The binder covers a patch of a phage tail protein from Enterobacterales where strands present hydrophobic side chains, flanked by an acidic loop and the protein's N-terminus. The binder is an antibody Fv, and its residues are marked VH or VL and numbered sequentially along each chain. All structures and outcomes here come from computation, with nothing measured at the bench.

Target sequence: MSRIVLTIDQIRSLASFAEGEGQPAYIITHGTVPAFEADDGSVTPEYTGLIVYSESEQGGVLELADQ

Starting design: VH: QVQLVQSGAEVKKPGSSVKVSCKASGYNSTKREIHWVRQAPGQGLEWMGWILIFKNLLQYNEKFKGRVTITADKSTSTAYMELSSLRSEDTAVYYCARADDGSLYWGQGTTVTVSS VL: DIQMTQSPSSLSASVGDRVTITCKASQNIDDDLAWYQQKPGKAPKSLISSASTLQSGVPSRFSGSGSGTDFTLTISSLQPEDFATYFCQQYFGETPTFGQGTKVEIK

Folding the sequences together gives this model.
Amino acid sequence: MSRIVLTIDQIRSLASFAEGEGQPAYIITHGTVPAFEADDGSVTPEYTGLIVYSESEQGGVLELADQ
Amino acid sequence: QVQLVQSGAEVKKPGSSVKVSCKASGYNSTKREIHWVRQAPGQGLEWMGWILIFKNLLQYNEKFKGRVTITADKSTSTAYMELSSLRSEDTAVYYCARADDGSLYWGQGTTVTVSS
Amino acid sequence: DIQMTQSPSSLSASVGDRVTITCKASQNIDDDLAWYQQKPGKAPKSLISSASTLQSGVPSRFSGSGSGTDFTLTISSLQPEDFATYFCQQYFGETPTFGQGTKVEIK
């Protein structure tokens, strides 16, 4: 398992995300979230970097971006 | 027990594209990474990328970024790998493999032959 | 990328022999190492994960050891069905990489 170094801001974001979703465990990994176009025409660009998610089908994906 | 079934062998001309499918079945089949690995004749194994179907998350080997596109159809639990601008050097067996606690469990492989 | 170097690239052995294959990582990978067996025309088969954890259905004559950079696959008493090519794989880094393979041939 690779060493992961998080800033205090990344830790705060992770904690907020985890509390909001309320799942017992989360995966942190390096990966890509593809670009997404919402129904209103807005576009979320592709993100590559640290991501966080749980095994819940209903949960989202946190982009744990470095500032 | 998860099973991976891949599409059949293909013969392609240089400059064309190939799209290989990998259907995952079994309990929680979409919740583990599906990796793509290729093996040229008489050669070792080369990792191409992975997809996590249920979250639509990806990672690519940078060597192939720009030529490989990995996608999935969550409703059919099927991953796809498309390789464009084919060359004779892309002649290989292409495997999908499911990661489980770090170890890979492999599909049967898809032979792609790139020939003039 | 983390380079994985296997030794030897091939070997000849007789049924009943003890066979040892090594795999060296270019940097520490803890115990994030798997071993696979591949027979001609077949997909690789998982033998060992986490350097030493034997996979279900794999005969007990197979064992793995090591951590950090140096790893060993051992077959305690080679059987006819064990003539194959063996690969190590690291999953410590973001990009998984494989050793070049070791072909085990009949003497």

Each variant is built on the baseline, the best design so far, and compared with it.

## VL position 94

VL E94 rests against target H30. Does E to N at position 94 affect binding? It seems to: predicted binding improves, and this becomes the baseline. VL N94 still packs there, so a shorter, neutral side chain may suit the histidine's surroundings better.

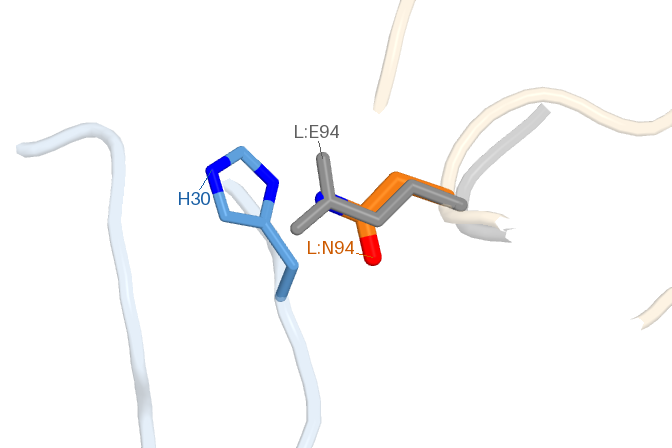
E to N at VL position 94, with the old side chain gray, the new one orange and target H30 blue. Here and below, any dashes link polar atoms that lie close in one sampled model; the text follows the consensus of the predictions, so the two can differ.

## VH positions 52 and 57

VH L52 touches target Y53, and VH L57 touches target V33, I51, Y53 and V61. Would L to I at both positions change how the antibody binds? Yes, it is predicted to bind more strongly, and both substitutions carry forward.

VH I52 only grazes target Y53, VH I57 drops target V33, and VH K31 and W50 lose packing too. These thinner contacts don't explain the gain.

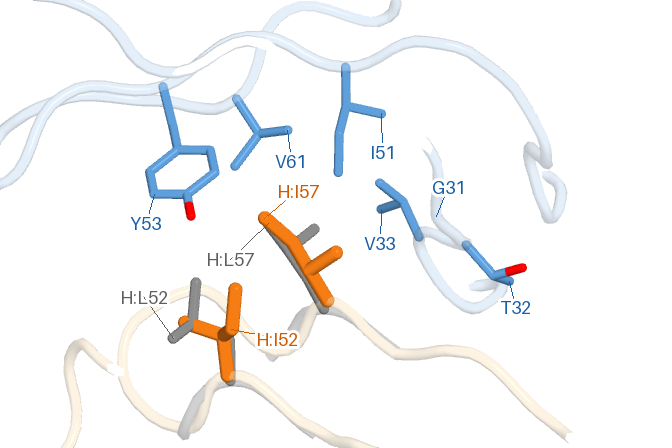
L to I at VH positions 52 and 57, near target V33, I51, Y53 and V61.

## VH positions 57 and 58

VH I57 sits on target I51, Y53 and V61, while VH L58 touches target P34 and shares a backbone hydrogen bond with target T32. With I to W at position 57 and L to T at 58, does binding rise, fall or hold? It falls sharply in the prediction. No reliable pose emerges, perhaps because tryptophan overfills the patch or threonine covers the proline poorly.

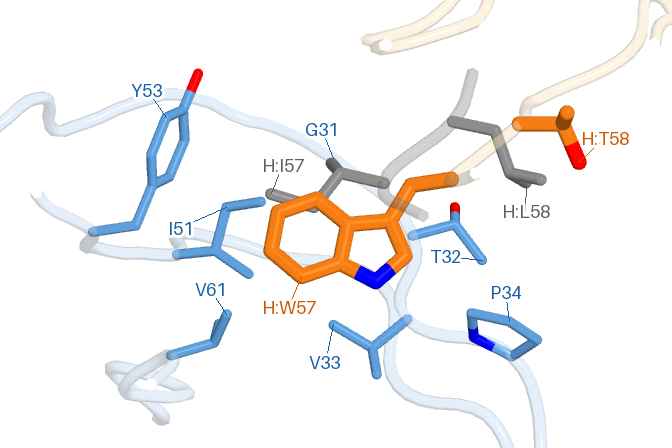
I to W at VH position 57 and L to T at 58, near target T32, P34, I51, Y53 and V61.

## VH 28 and 59, VL 32 and 93

VH N28 brushes target E55, VH Q59 brushes target H30 and G31, VL D32 hydrogen-bonds to the backbone of target M1, and VL G93 has no lasting contact. Is it harmful or helpful to combine N to G at VH position 28, Q to S at VH 59, D to E at VL 32 and G to S at VL 93? Helpful, the prediction says, and all four join the baseline.

VL E32 keeps the hydrogen bond, and the other three make no steady contact. The source of the gain is unclear.

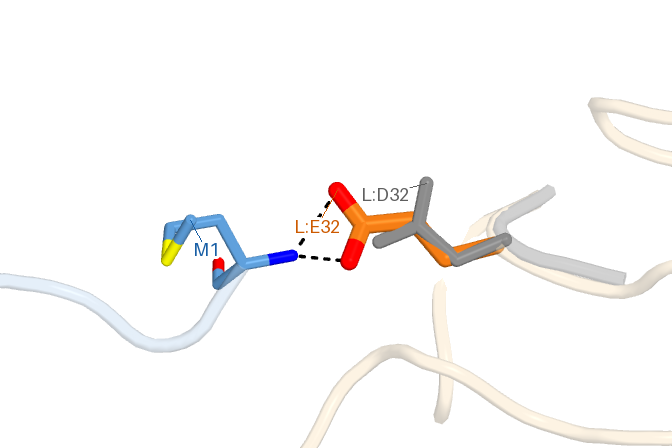
D to E at VL position 32, beside target M1.

## VH position 57

VH I57 covers target I51, Y53 and V61. Is I to E at position 57 a good idea or a bad one? A bad one: predicted binding drops steeply. The complex cannot be placed with confidence, plausibly because burying a charge against hydrophobic side chains is costly.

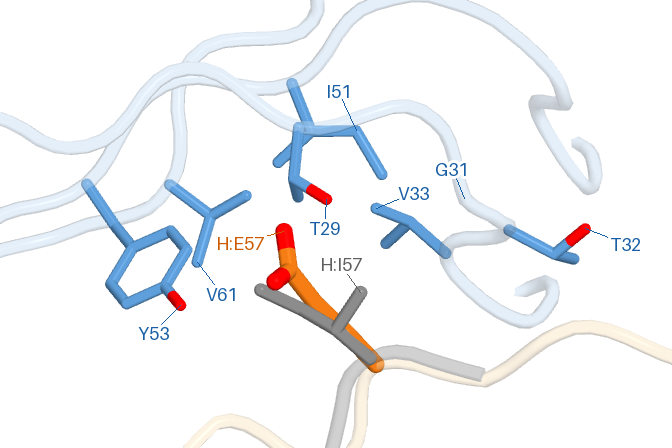
I to E at VH position 57, overlaid on the baseline pose near target I51, Y53 and V61.

## VH 52, 54, 56 and 58

In the baseline, VH I52 packs against target Y53, VH F54 against target Y53 and E55, and VH N56 and L58 against target P34. Is binding worse or better with I to M at position 52, F to R at 54, N to H at 56 and L to Y at 58? Far worse, as modelled.

VH R54 gains a salt bridge to target E57, and VH Y58 a hydrogen bond to target E46. These may not repay the loss of the phenylalanine's packing and of VH K31's bond to the target E55 backbone.

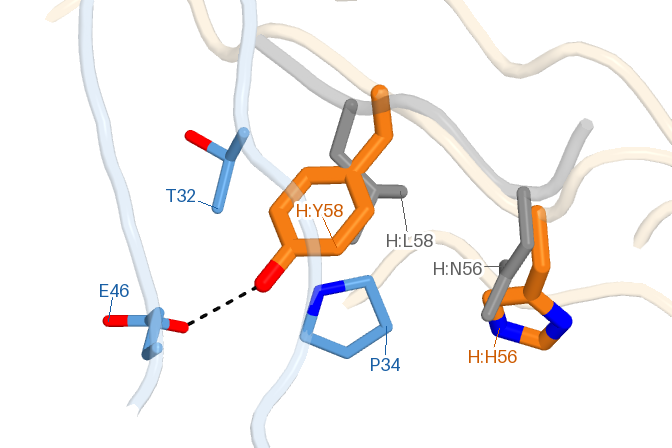
N to H at VH position 56 and L to Y at 58, with target T32, P34 and E46.

## VH 31, 54 and 58, VL 92

VH K31 bonds to target E55 and E57, VH F54 lies on target Y53 and E55, VH L58 on target P34, and VL F92 on target M1 and S2. Does it matter if we change K to S at VH position 31, F to M at VH 54, L to Y at VH 58 and F to K at VL 92? It seems to: predicted binding weakens greatly.

Serine keeps the backbone bond but loses the salt bridge, and both phenylalanine replacements hardly reach the target. Those losses probably outweigh VH Y58's bond to target E46.

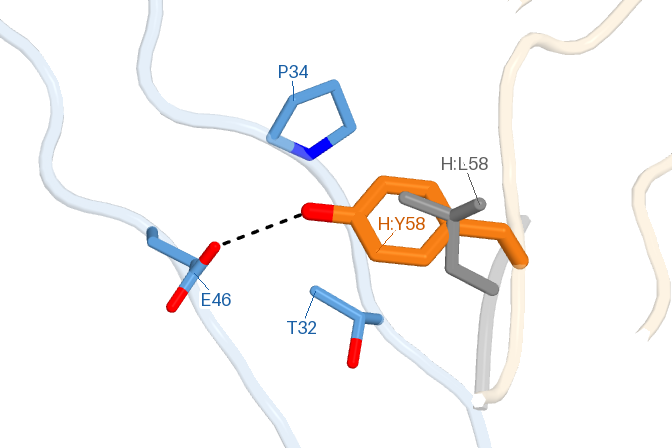
L to Y at VH position 58, with target T32, P34 and E46.

## VH 58 and VL 32

VH L58 meets target T32 and P34, and VL E32 bonds to target M1. Would L to G at VH position 58 with E to D at VL 32 make a difference? Yes, computed binding is much weaker. Both hydrogen bonds survive, but glycine cannot pack against target P34 and may loosen the binder's backbone. Its effect is not isolated here.

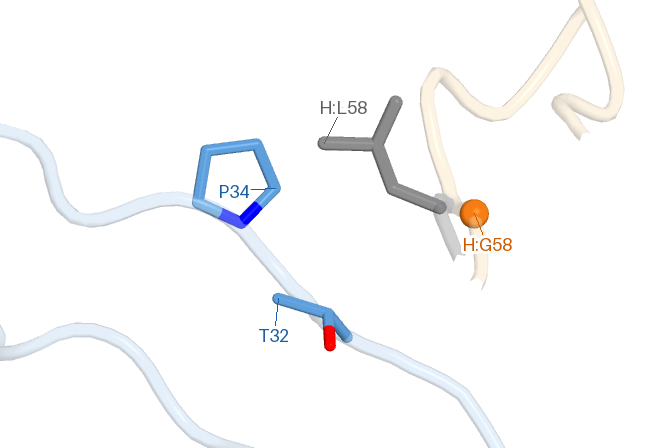
L to G at VH position 58, beside target T32 and P34.

## VH positions 55 and 58

VH K55 lies along target Y53 and V61 and hydrogen-bonds to the backbone of target S56 and G59, while VH L58 meets target T32 and P34. Do K to L at position 55 and L to I at 58 increase binding, decrease it or neither? They decrease predicted binding greatly.

Both replacements keep their packing, but lysine's hydrogen bonds vanish and VH F54 loses its contacts. The missing amino group is a likely contributor.

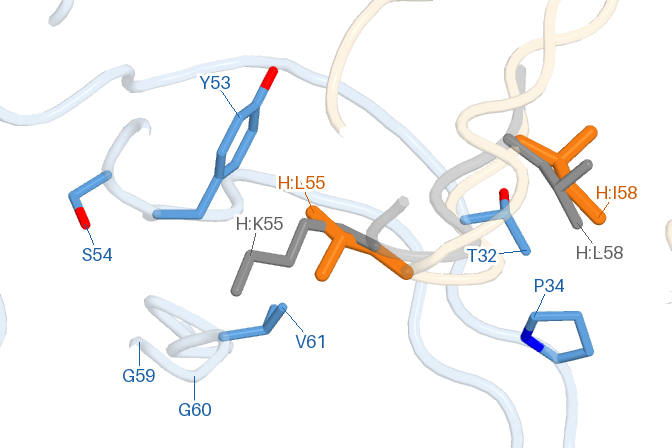
K to L at VH position 55 and L to I at 58, near target P34, Y53, G59 and V61.

## VH positions 55 and 57

VH K55 and I57 both press on target Y53 and V61. Is K to N at position 55 with I to F at 57 harmful or helpful? Very harmful, by the prediction, and no trustworthy pose results. Asparagine may be too short to reach the target's loop, and phenylalanine too bulky for the patch.

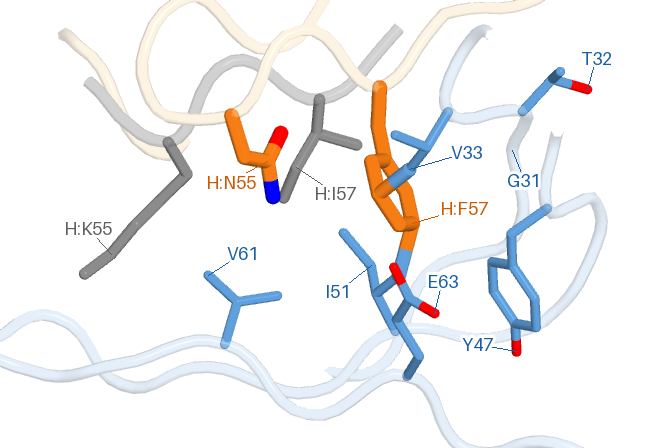
K to N at VH position 55 and I to F at 57, near target V33, I51 and V61.

## VH 31, 32 and 52, VL 94

VH K31 and R32 form salt bridges with target E57 and E55 respectively, VH I52 touches target Y53, and VL N94 now hydrogen-bonds to target H30. Is it a good idea to combine K to W at VH position 31, R to H at VH 32, I to L at VH 52 and N to L at VL 94? No, expected affinity plunges. The pose is uncertain, but removing both positive charges opposite the acidic loop is a plausible cause.

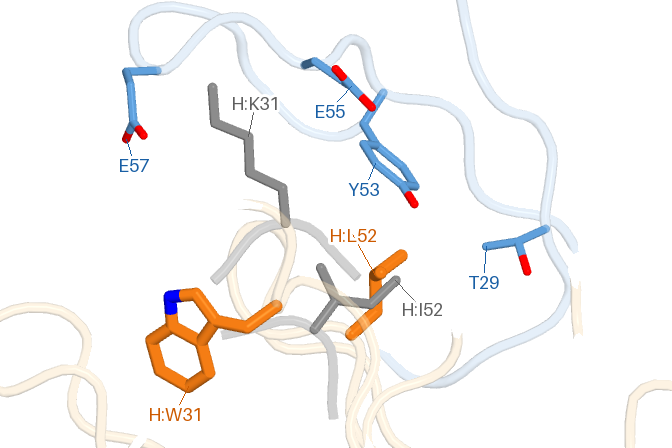
K to W at VH position 31 and I to L at 52, overlaid on the baseline pose near target Y53, E55 and E57.

## VH position 52

VH I52 leans on target Y53. Is binding worse or better with I to F at position 52? Much worse, in the model. The ring still touches target Y53, and new contacts appear elsewhere, but VH F54 loses its packing and VH K31 its backbone bond. The larger residue seems to displace its neighbours.

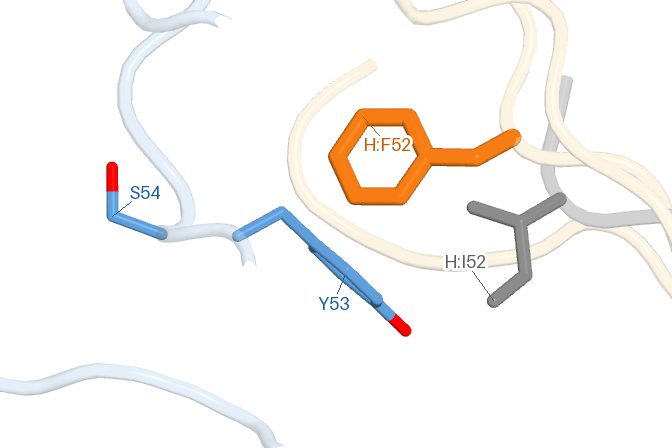
I to F at VH position 52, with target Y53 and S54.

## VH position 56

VH N56 rests on target P34. Does N to F at position 56 affect binding? It doesn't appear to: the prediction is about the same, and the baseline stays. The ring only skims target T32 and P34, while VH I57 loses touch with target V61. This position may have room for bulk without rewarding it.

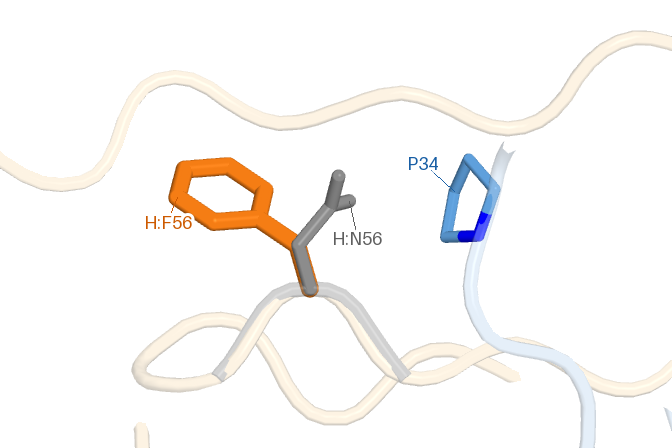
N to F at VH position 56, beside target P34.

## VH positions 31 and 52

VH K31 bonds to target E55 and E57, and VH I52 contacts target Y53. Would K to Y at position 31 with I to L at 52 alter binding? Yes, it is predicted to be far weaker. Leucine keeps the packing, but tyrosine merely brushes target E55, so the lost salt bridge and hydrogen bond are the likelier explanation.

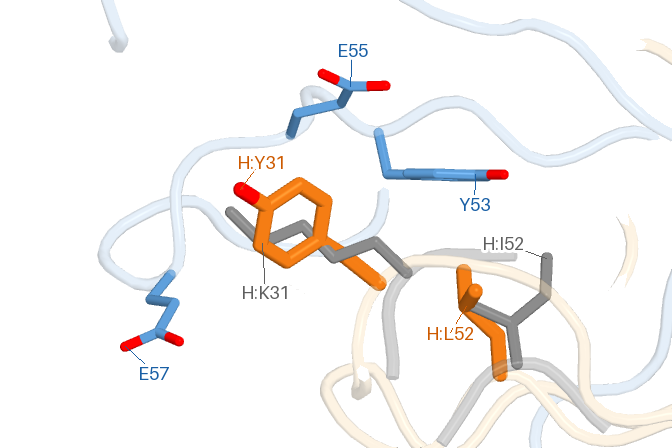
K to Y at VH position 31 and I to L at 52, with target Y53, E55 and E57.

## VH position 31

VH K31 hydrogen-bonds to the target E55 backbone and pairs with the charge of target E57. Does K to R at position 31 raise binding, lower it or leave it alone? It lowers predicted binding. Arginine makes both interactions, so the contacts don't account for the drop.

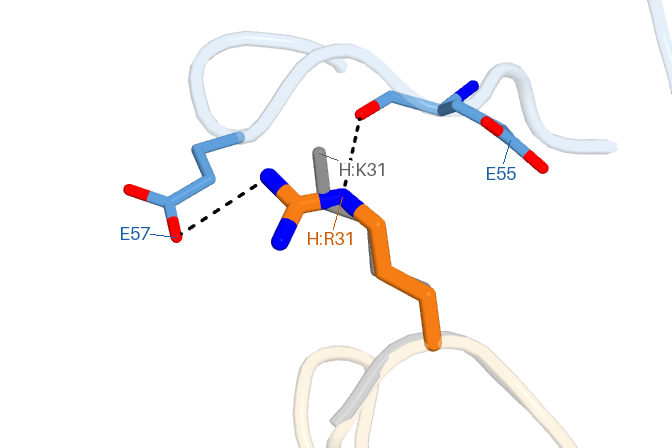
K to R at VH position 31, with target E55 and E57.

## VH 32, 55 and 58, VL 94

VH R32 pairs with target E55, VH K55 bonds to target S56 and G59, VH L58 to target T32, and VL N94 to target H30. Do R to W at VH position 32, K to E at VH 55, L to P at VH 58 and N to G at VL 94 together harm or help? They harm modelled binding severely, leaving no dependable pose. Glutamate may repel the acidic loop, and proline lacks a backbone NH to donate, though no substitution can be singled out.

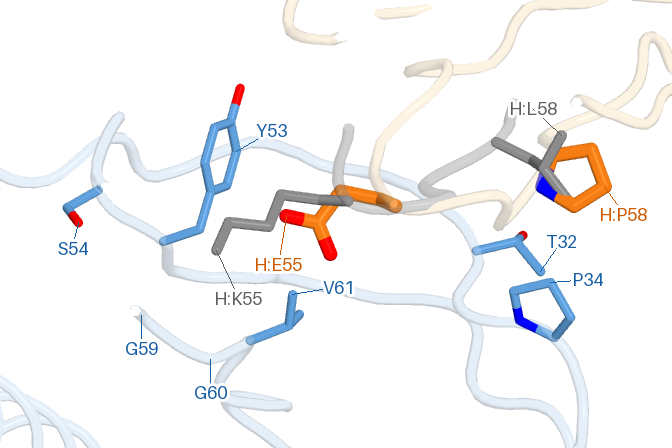
K to E at VH position 55 and L to P at 58, overlaid on the baseline pose near target T32, P34, Y53 and G59.

## Glutamine at VH 54

VH F54 spans target Y53 and E55. Is F to Q at position 54 a good or bad idea? Bad: computed affinity drops. Glutamine packs against target E57 instead, and VH K31 loses its backbone bond, suggesting that the ring helps seat the target's loop.

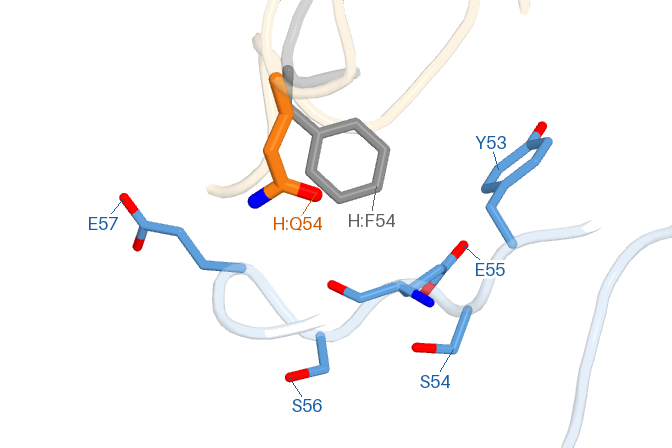
F to Q at VH position 54, with target Y53 through E57.

## Valine at VH 54

VH F54 offers target Y53 and E55 a broad hydrophobic face. Is binding worse or better with F to V at position 54? Worse, by the prediction. Valine also shifts to target E57, VH K31 again loses its backbone bond, and VL F92 leaves target S2. Hydrophobicity alone apparently cannot replace the ring's reach.

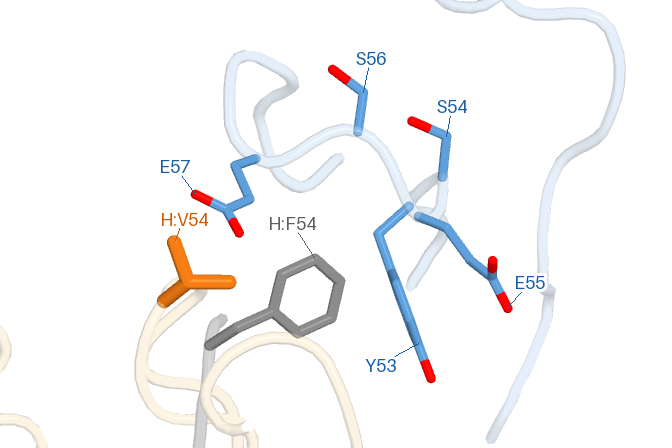
F to V at VH position 54, with target Y53 through E57.

## What this target wants

The best design is the fourth variant. In VH it carries N to G at position 28, L to I at 52 and 57, and Q to S at 59. In VL it carries D to E at 32, G to S at 93 and E to N at 94. It is predicted to bind far better than the start, with moderate confidence in the modelled interface.

Final design: VH: QVQLVQSGAEVKKPGSSVKVSCKASGYGSTKREIHWVRQAPGQGLEWMGWIIIFKNILSYNEKFKGRVTITADKSTSTAYMELSSLRSEDTAVYYCARADDGSLYWGQGTTVTVSS VL: DIQMTQSPSSLSASVGDRVTITCKASQNIDDELAWYQQKPGKAPKSLISSASTLQSGVPSRFSGSGSGTDFTLTISSLQPEDFATYFCQQYFSNTPTFGQGTKVEIK

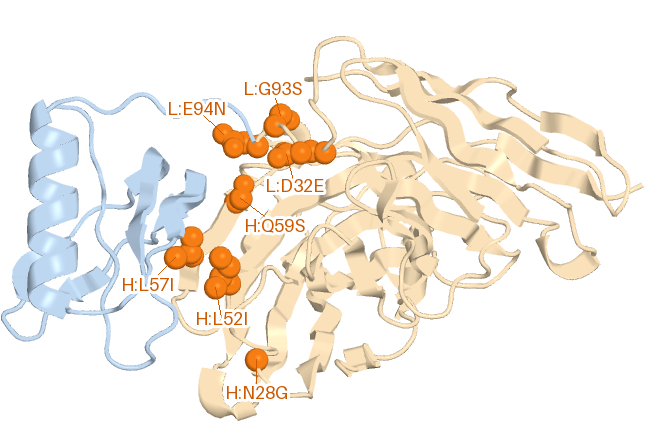
The final complex, with the target pale blue, the binder pale orange and side chains that differ from the start as orange spheres.

The predictions favor an interface built on the second VH binding loop: isoleucines at 52 and 57 and phenylalanine at 54 around target Y53, and leucine at 58 against target P34. They also favor positive side chains facing the acidic loop, with VH K31, R32 and framework K74 forming salt bridges and VH K55 bonding to the target backbone. At VH 31, lysine does better than arginine. On the VL side, E32 and F92 meet the target's N-terminus, and neutral N94 suits target H30.

The predictions argue against aromatic bulk at VH 52, negative charge at VH 57 and giving up the ring at VH 54. Aromatics at VH 57 and replacements for VH K55 or L58 also look risky, although they appear only alongside other substitutions.